# Shaping a nanobody against ribosomal protein S17

The target is 30S ribosomal protein S17 from the Microgenomates group, a component of the small ribosomal subunit. The site is a surface made mostly of strands, mixing hydrophobic and charged side chains.

Target sequence, possibly a single domain: MKIFIGKIISNKMNRAAIVEVSFVKKHPLYHKRMQIKRKIHAQNLIGAKNGDLVKITECRPLSKTISFKIQEVVS

Starting nanobody: QVKLQESGGGLVQPGESLTLSCAVSVRDLSPDVMGWYRQAPGKQREMVASIFIGGFPLYLDSVKGRFTVSRDNTKNTVKLQMNSLKPEDTAIYYCNALIIYDDKVNSYWGQGTQVTVSS

Modelled complex:
């Protein structure tokens, strides 16, 4: 089960949010780090607000673009 | 097992600067998020600045442009450079680390360091 921590940057879609996550991916050559930012669409049934730092968890796809849910506010 | 130690707080005059530092003792990993929260008397604790393992920072709107958060993943330290301090920045500042483990976000807190900006 995939888990990310991210910041809610948009709540304009009813019951849906865009969560920006940042993580490090190891380069194929092992010794190099790459910073990756991604926008993940997540279901927001808990009413988290823009700017909240949230835990998101992978769930059964709700649409082509929504396969995560906001589990809790961590900030 | 996970210990956080803050340093760098103190009493300053408006317009002055302080640097907060926090060491996170954890083995064989870097915290997913490190950051700083503050709590003034009678107020709720609020996030001041956070920084992801990849170096992406987040700031409270009222401190943007004045505060800079940074981290060193080799030493597992997080620093907060606080410039142009104002009396409203007076609070206890807490170091925080978030570590994803066993499908949970585990949150660890320091004991806090007092920052006082005279009025």
């Amino acid at each position: 089960m995939k888990i990310f921590i991210g910041k809610i940057i948009s709540n304009k879609m009813n019951r849906a949010a865009i969560v920006e996550v940042s993580f490090v991916k190891k380069h194929p050559l092992y010794h190099k780090r790459m910073q990756i930012k991604r926008k993940i669409h997540a279901q927001n049934l808990i009413g988290a607000k823009n700017g909240d730092l949230v835990k998101i968890t992978e769930c059964r796809p709700l649409s082509k673009t929504i396969s995560f849910k906001i589990q809790e506010v961590v900030s | 097992q996970v210990k956080l130690q803050e340093s760098g707080g103190g009493l300053v005059q408006p317009g002055e600067s302080l640097t907060l530092s926090c060491a996170v003792s954890v083995r064989d990993l870097s915290p997913d998020v490190m950051g700083w929260y503050r709590q003034a008397p009678g107020k709720q604790r609020e996030m001041v600045a956070s920084i992801f393992i990849g170096g992406f920072p987040l700031y409270l709107d009222s401190v943007k442009g004045r505060f800079t958060v940074s981290r060193d993943n080799t030493k597992n330290t997080v620093k907060l450079q606080m410039n142009s301090l104002k009396p409203e920045d007076t609070a206890i500042y807490y170091c925080n680390a978030l570590i994803i483990y066993d499908d949970k976000v585990n949150s660890y807190w320091g004991q806090g360091t007092q920052v006082t900006v005279s009025s």

All structures and outcomes here come from a prediction model, so real binding may differ. Numbering runs sequentially along each chain rather than following an antibody scheme.

At the start, the nanobody's CDR2 loop lies across target I5, K7, E20, Q35 and their neighbors, while CDR3 meets target I3, I5, K55 and V74. Each design is built from and compared with the reference, the best design so far. Substitutions are always in the nanobody.

## 1. Positions 54 and 56

What happens with G to N at position 54 and F to Q at position 56, both in CDR2? The design ranks lower, and the reference stays.

In the reference, G54 makes a backbone hydrogen bond to target Q35, and F56 rests against target E20 and K37. The variant cannot be placed reliably. Losing the ring's broad surface may hurt, but either substitution could be responsible.

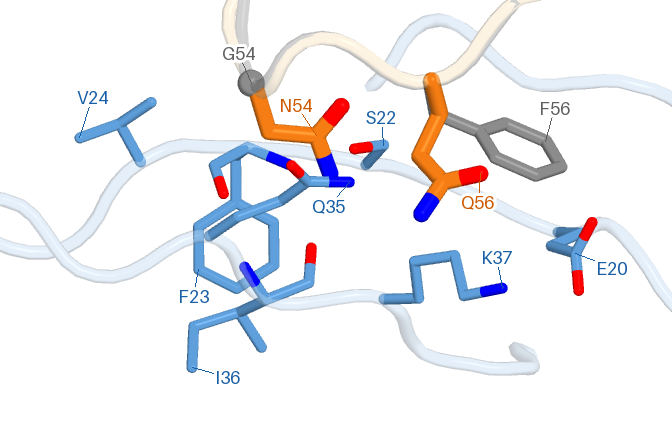
G to N at 54 and F to Q at 56 are overlaid on the earlier pose near target E20, Q35 and K37, with old side chains gray, new ones orange and target residues blue. In every panel, a dashed line is a polar contact in that particular model; the discussion ignores those that don't recur across predictions.

## 2. Position 54

How does G to A at position 54 fare? It is predicted to be tolerated, leaving the reference unchanged.

Alanine trades the hydrogen bond to target Q35 for packing against that residue, while nanobody F52 loses touch with target S22. There appears to be room for a methyl group.

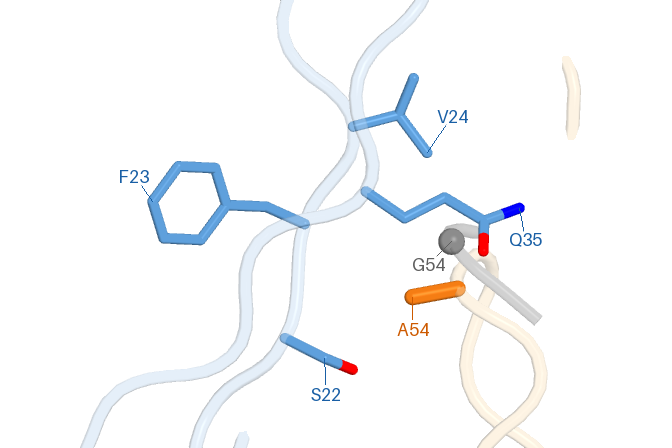
G to A at 54 is shown with target S22, F23, V24 and Q35.

## 3. Position 52

What follows from R replacing F at position 52, in CDR2? By the model, this design is less likely to bind, and it is set aside.

F52 covers target I5, G6, S22 and L53, whereas arginine yields no dependable pose. A flat ring probably suits this largely nonpolar patch better than a flexible, charged chain.

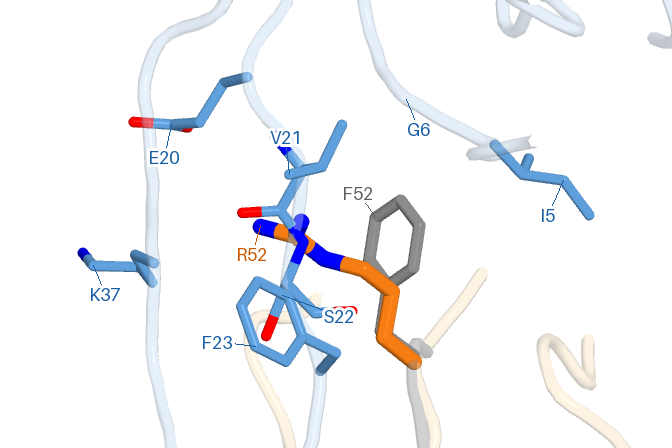
F to R at 52 is overlaid on the earlier pose near target I5, G6 and S22.

## 4. Positions 50 and 105

What about S to V at position 50 in CDR2, with V to L at position 105 in CDR3? The ranking is about level, so the reference stands.

S50 only grazes target L53, and V105 nestles against target I5, K55 and V74. The variant's pose is uncertain, so the tie says little about whether the larger side chains fit.

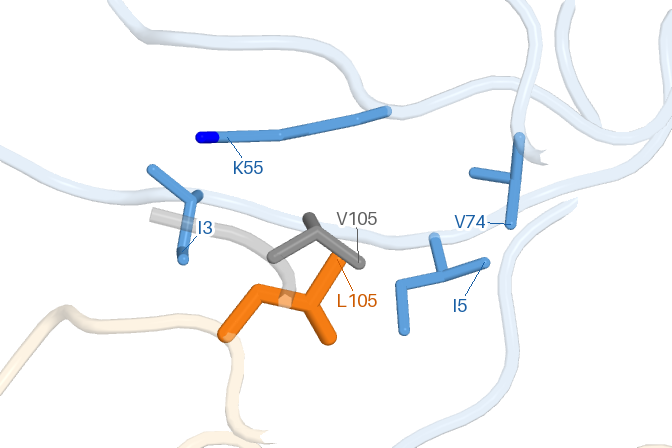
V to L at 105 is shown with target I3, I5, K55 and V74.

## 5. Position 58

What does L to Y at position 58, in CDR2, do? Predicted affinity is far higher, and this design becomes the reference.

Leucine touches only target K7. Tyrosine keeps that contact and both packs against and hydrogen-bonds to target E20. Its ring can lie along the lysine's carbon chain while its hydroxyl reaches the carboxylate, which plausibly explains the gain. Nanobody M47 also picks up target L53.

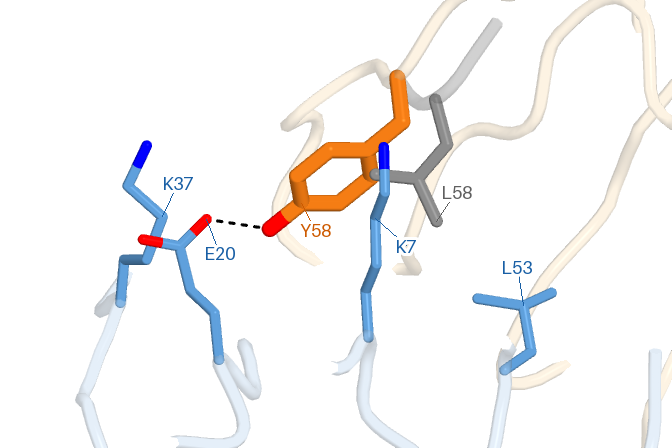
L to Y at 58 is shown with target K7, E20, K37 and L53.

## 6. Positions 52 and 56

How does the design respond to F to M at position 52 and F to L at position 56? The pair is predicted to be very damaging and is dropped.

M52 keeps target G6 but exchanges I5 and L53 for V21 and S22. L56 keeps target K37 and gains E20, but loses S22 and Q35. Both remain hydrophobic, so ring shape may matter at one or both positions.

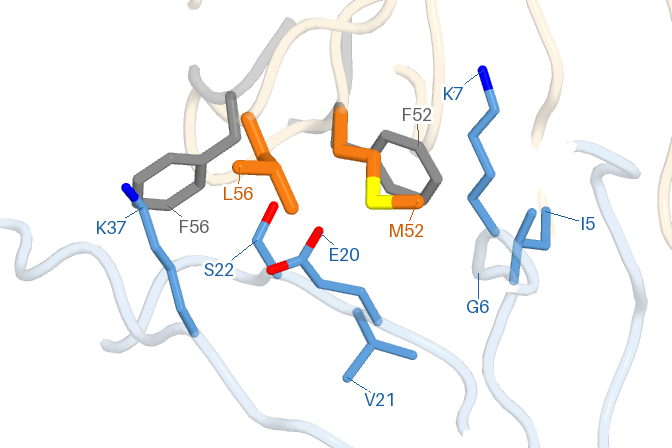
F to M at 52 and F to L at 56 are shown with target I5, G6, E20, S22 and K37.

## 7. Position 100

What is the effect of I to V at position 100, in CDR3? It ranks lower, so isoleucine stays.

I100 spans target I3, F4 and I5, while valine reaches only I5. The hydrogen bond from nanobody G54 to target Q35 also disappears. Valine seems too short for this hydrophobic stretch.

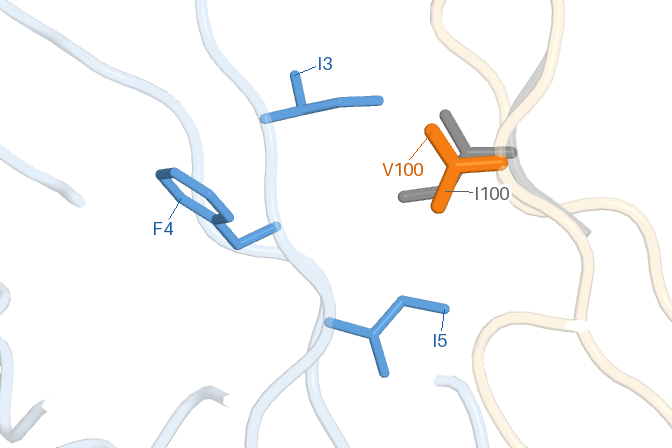
I to V at 100 is shown with target I3, F4 and I5.

## 8. Positions 32 and 104

Where do D to N at position 32 in CDR1 and K to R at position 104 in CDR3 lead? Predicted affinity is essentially unchanged, and neither is kept.

N32 sits more closely on target I5 than aspartate does, and R104, like lysine, merely brushes target K55. Elsewhere, nanobody G54 loses its bond to target Q35 and Y58 its packing on E20. These conservative substitutions seem to offer no net gain.

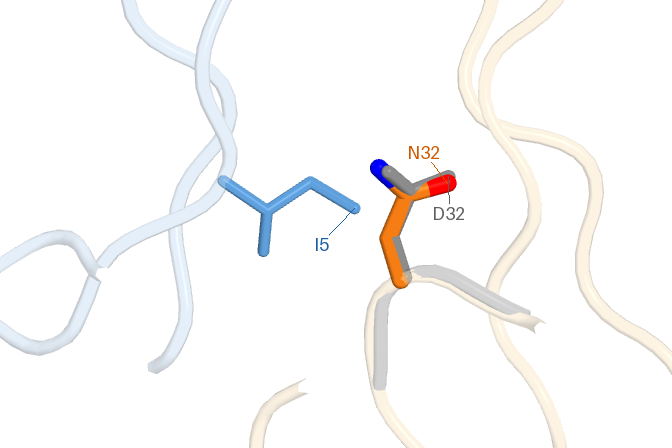
D to N at 32 is shown with target I5.

## 9. Positions 29 and 58

What comes of L to D at position 29 in CDR1 and Y to I at position 58? The model finds binding less likely, and the reference holds.

Position 29 has no consistent target contact either way. I58 touches target K7 and L53 but loses E20, having no hydroxyl to offer. That fits the earlier advantage of tyrosine over leucine, though D29 may contribute.

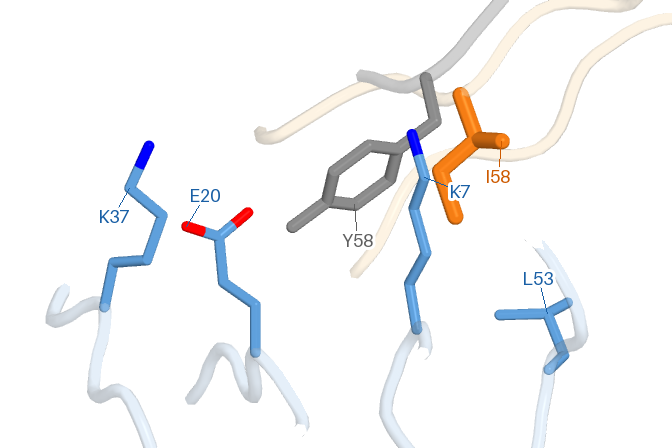
Y to I at 58 is shown with target K7, E20, K37 and L53.

## 10. Positions 54 and 98

How do G to S at position 54 and L to I at position 98, in CDR3, perform? The design ranks far lower and is discarded.

S54 keeps the backbone bond to target Q35, adds a hydrogen bond to S22 and packs against F23 and Q35. I98, like leucine, touches target I5. However, nanobody F56 loses target S22 and Q35, and I100 loses F4. Added contacts may come at their neighbors' expense, although the cause is not isolated.

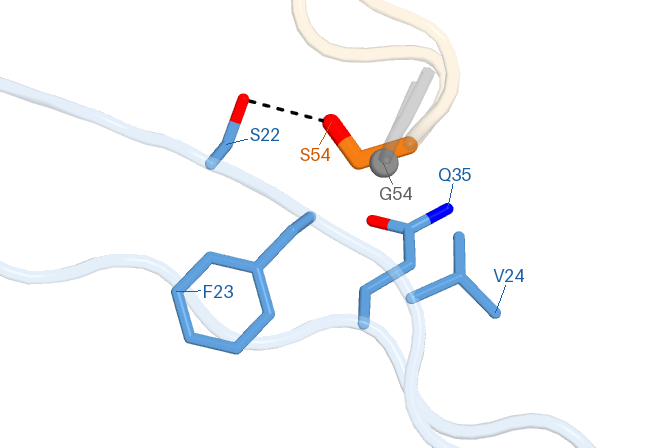
G to S at 54 is shown with target S22, F23, V24 and Q35.

## 11. Positions 54 and 100

What results from G to A at position 54 with I to L at position 100? The combination is predicted to be advantageous and becomes the reference.

A54 packs against target F23 and Q35 while retaining the backbone bond. L100 keeps only target I3, and nanobody D32 replaces V33 against target I5. Alanine alone was neutral on an earlier reference, so the gain could come from leucine or the combination. Leucine's narrower set of contacts does not explain it.

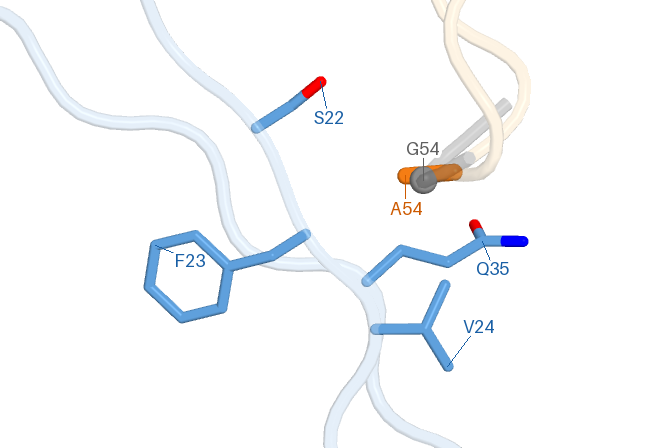
G to A at 54 is shown with target S22, F23, V24 and Q35.

## 12. Positions 53 and 103

What about I to H at position 53 in CDR2 and D to L at position 103 in CDR3? Predicted affinity is higher, and both pass into the new reference.

Position 53 still only skims target V24. L103 keeps aspartate's contact with target I3 and its backbone bond to K55, while nanobody F56 gains target I36. Leucine is plausibly a better neighbor for I3 than a charged group, but the credit cannot be assigned.

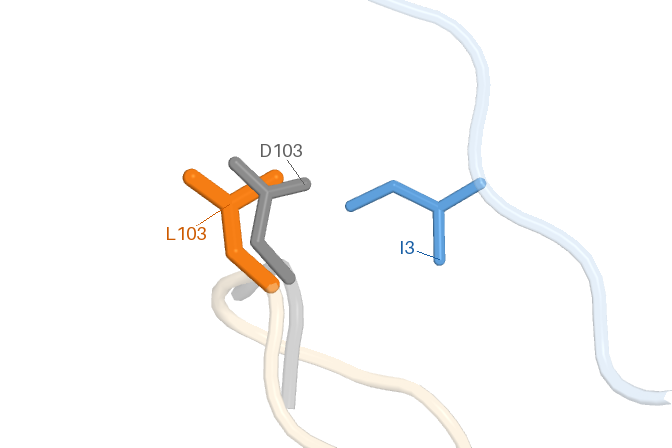
D to L at 103 is shown with target I3.

## 13. Positions 100 and 103

What happens with L to Y at position 100 and L to F at position 103? By the model, binding is far less likely, so both leucines remain.

Y100 still meets target I3. F103 keeps the backbone bond to target K55 but loses I3, and nanobody M47 loses target L53. Two rings may be too bulky around I3.

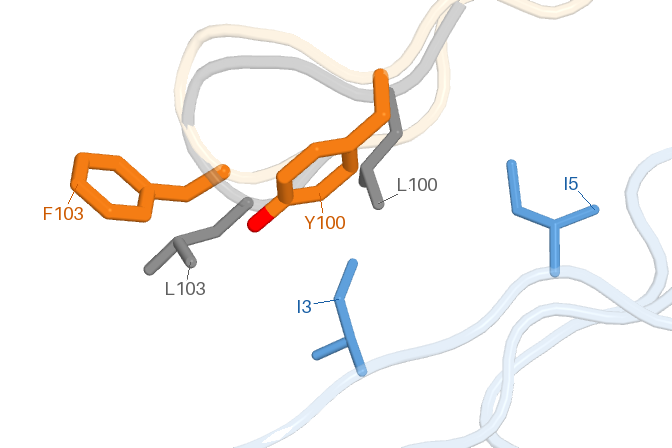
L to Y at 100 and L to F at 103 are shown with target I3 and I5.

## 14. Positions 98 and 107

How do L to A at position 98 and S to A at position 107, both in CDR3, fare? They are predicted to be damaging together and are not retained.

L98 packs against target I5 and V74, which alanine hardly reaches. A107 just grazes V74, where serine has no steady contact. New contacts elsewhere, such as nanobody V33 with target L53, apparently cannot offset the lost hydrophobic bulk.

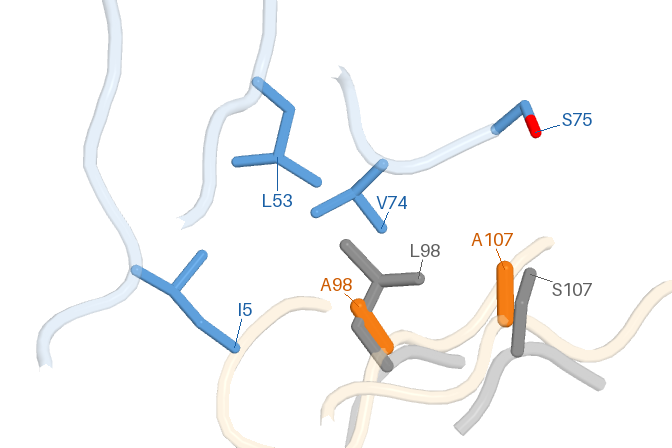
L to A at 98 and S to A at 107 are shown with target I5, L53, V74 and S75.

## 15. Position 100

What does L to N at position 100 bring? Predicted affinity is far lower, and leucine stays.

L100 rests on target I3, but with asparagine the model finds no convincing pose. The two are similar in size, so a polar amide beside I3 is the likely problem.

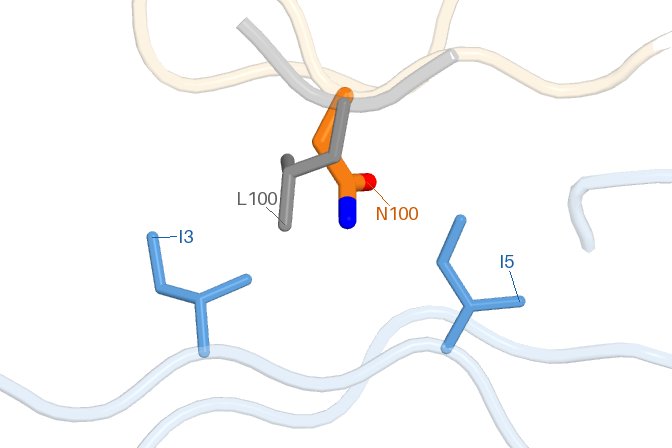
L to N at 100 is overlaid on the earlier pose near target I3 and I5.

## 16. Positions 54 and 103

What follows from A to S at position 54 and L to E at position 103? This design ranks far lower, leaving the reference in place.

S54 hydrogen-bonds to target S22 and, through its backbone, to Q35, but gives up alanine's packing on Q35. Nanobody F56 loses target S22 and I36. E103 keeps leucine's contacts while placing a charge beside target I3. Either substitution could be costly, though both S54 designs show F56 losing contacts.

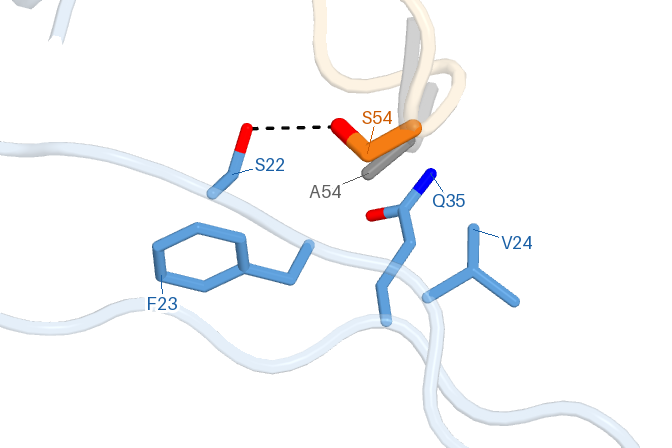
A to S at 54 is shown with target S22, F23, V24 and Q35.

## The final design

Design 12 is the best overall and ranks far above the start, with a confidently predicted interface. It carries nanobody H53, A54, Y58, L100 and L103.

Final sequence: QVKLQESGGGLVQPGESLTLSCAVSVRDLSPDVMGWYRQAPGKQREMVASIFHAGFPYYLDSVKGRFTVSRDNTKNTVKLQMNSLKPEDTAIYYCNALILYDLKVNSYWGQGTQVTVSS

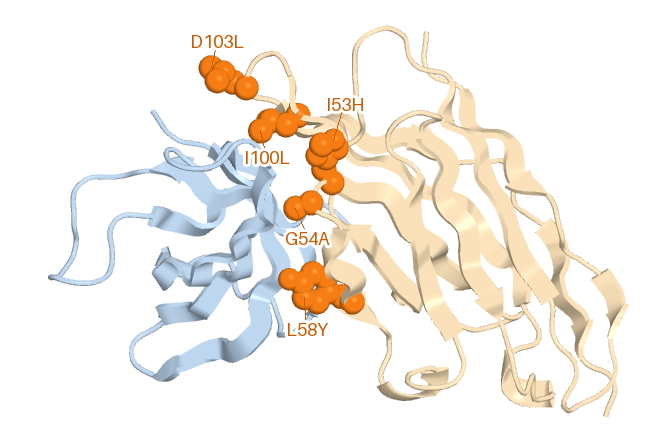
The final complex shows the target in pale blue and the nanobody in pale orange, with side chains that differ from the start as orange spheres.

## What this target wants

In CDR2, the predictions favor aromatic side chains: F52 over target I5, G6 and L53, F56 against target Q35 to K37, and Y58 bridging target K7 and E20. The tyrosine is the clearest single gain. Position 54 appears to suit alanine or glycine.

In CDR3, they favor aliphatic side chains: L98 and V105 against target I5 and V74, and L100 and L103 around target I3.

They disfavor arginine at 52 and valine or asparagine at 100. With less certainty, because the substitutions came in pairs, they also disfavor losing the ring at 56, serine or asparagine at 54, alanine or isoleucine at 98, rings at 100 and 103, and glutamate at 103.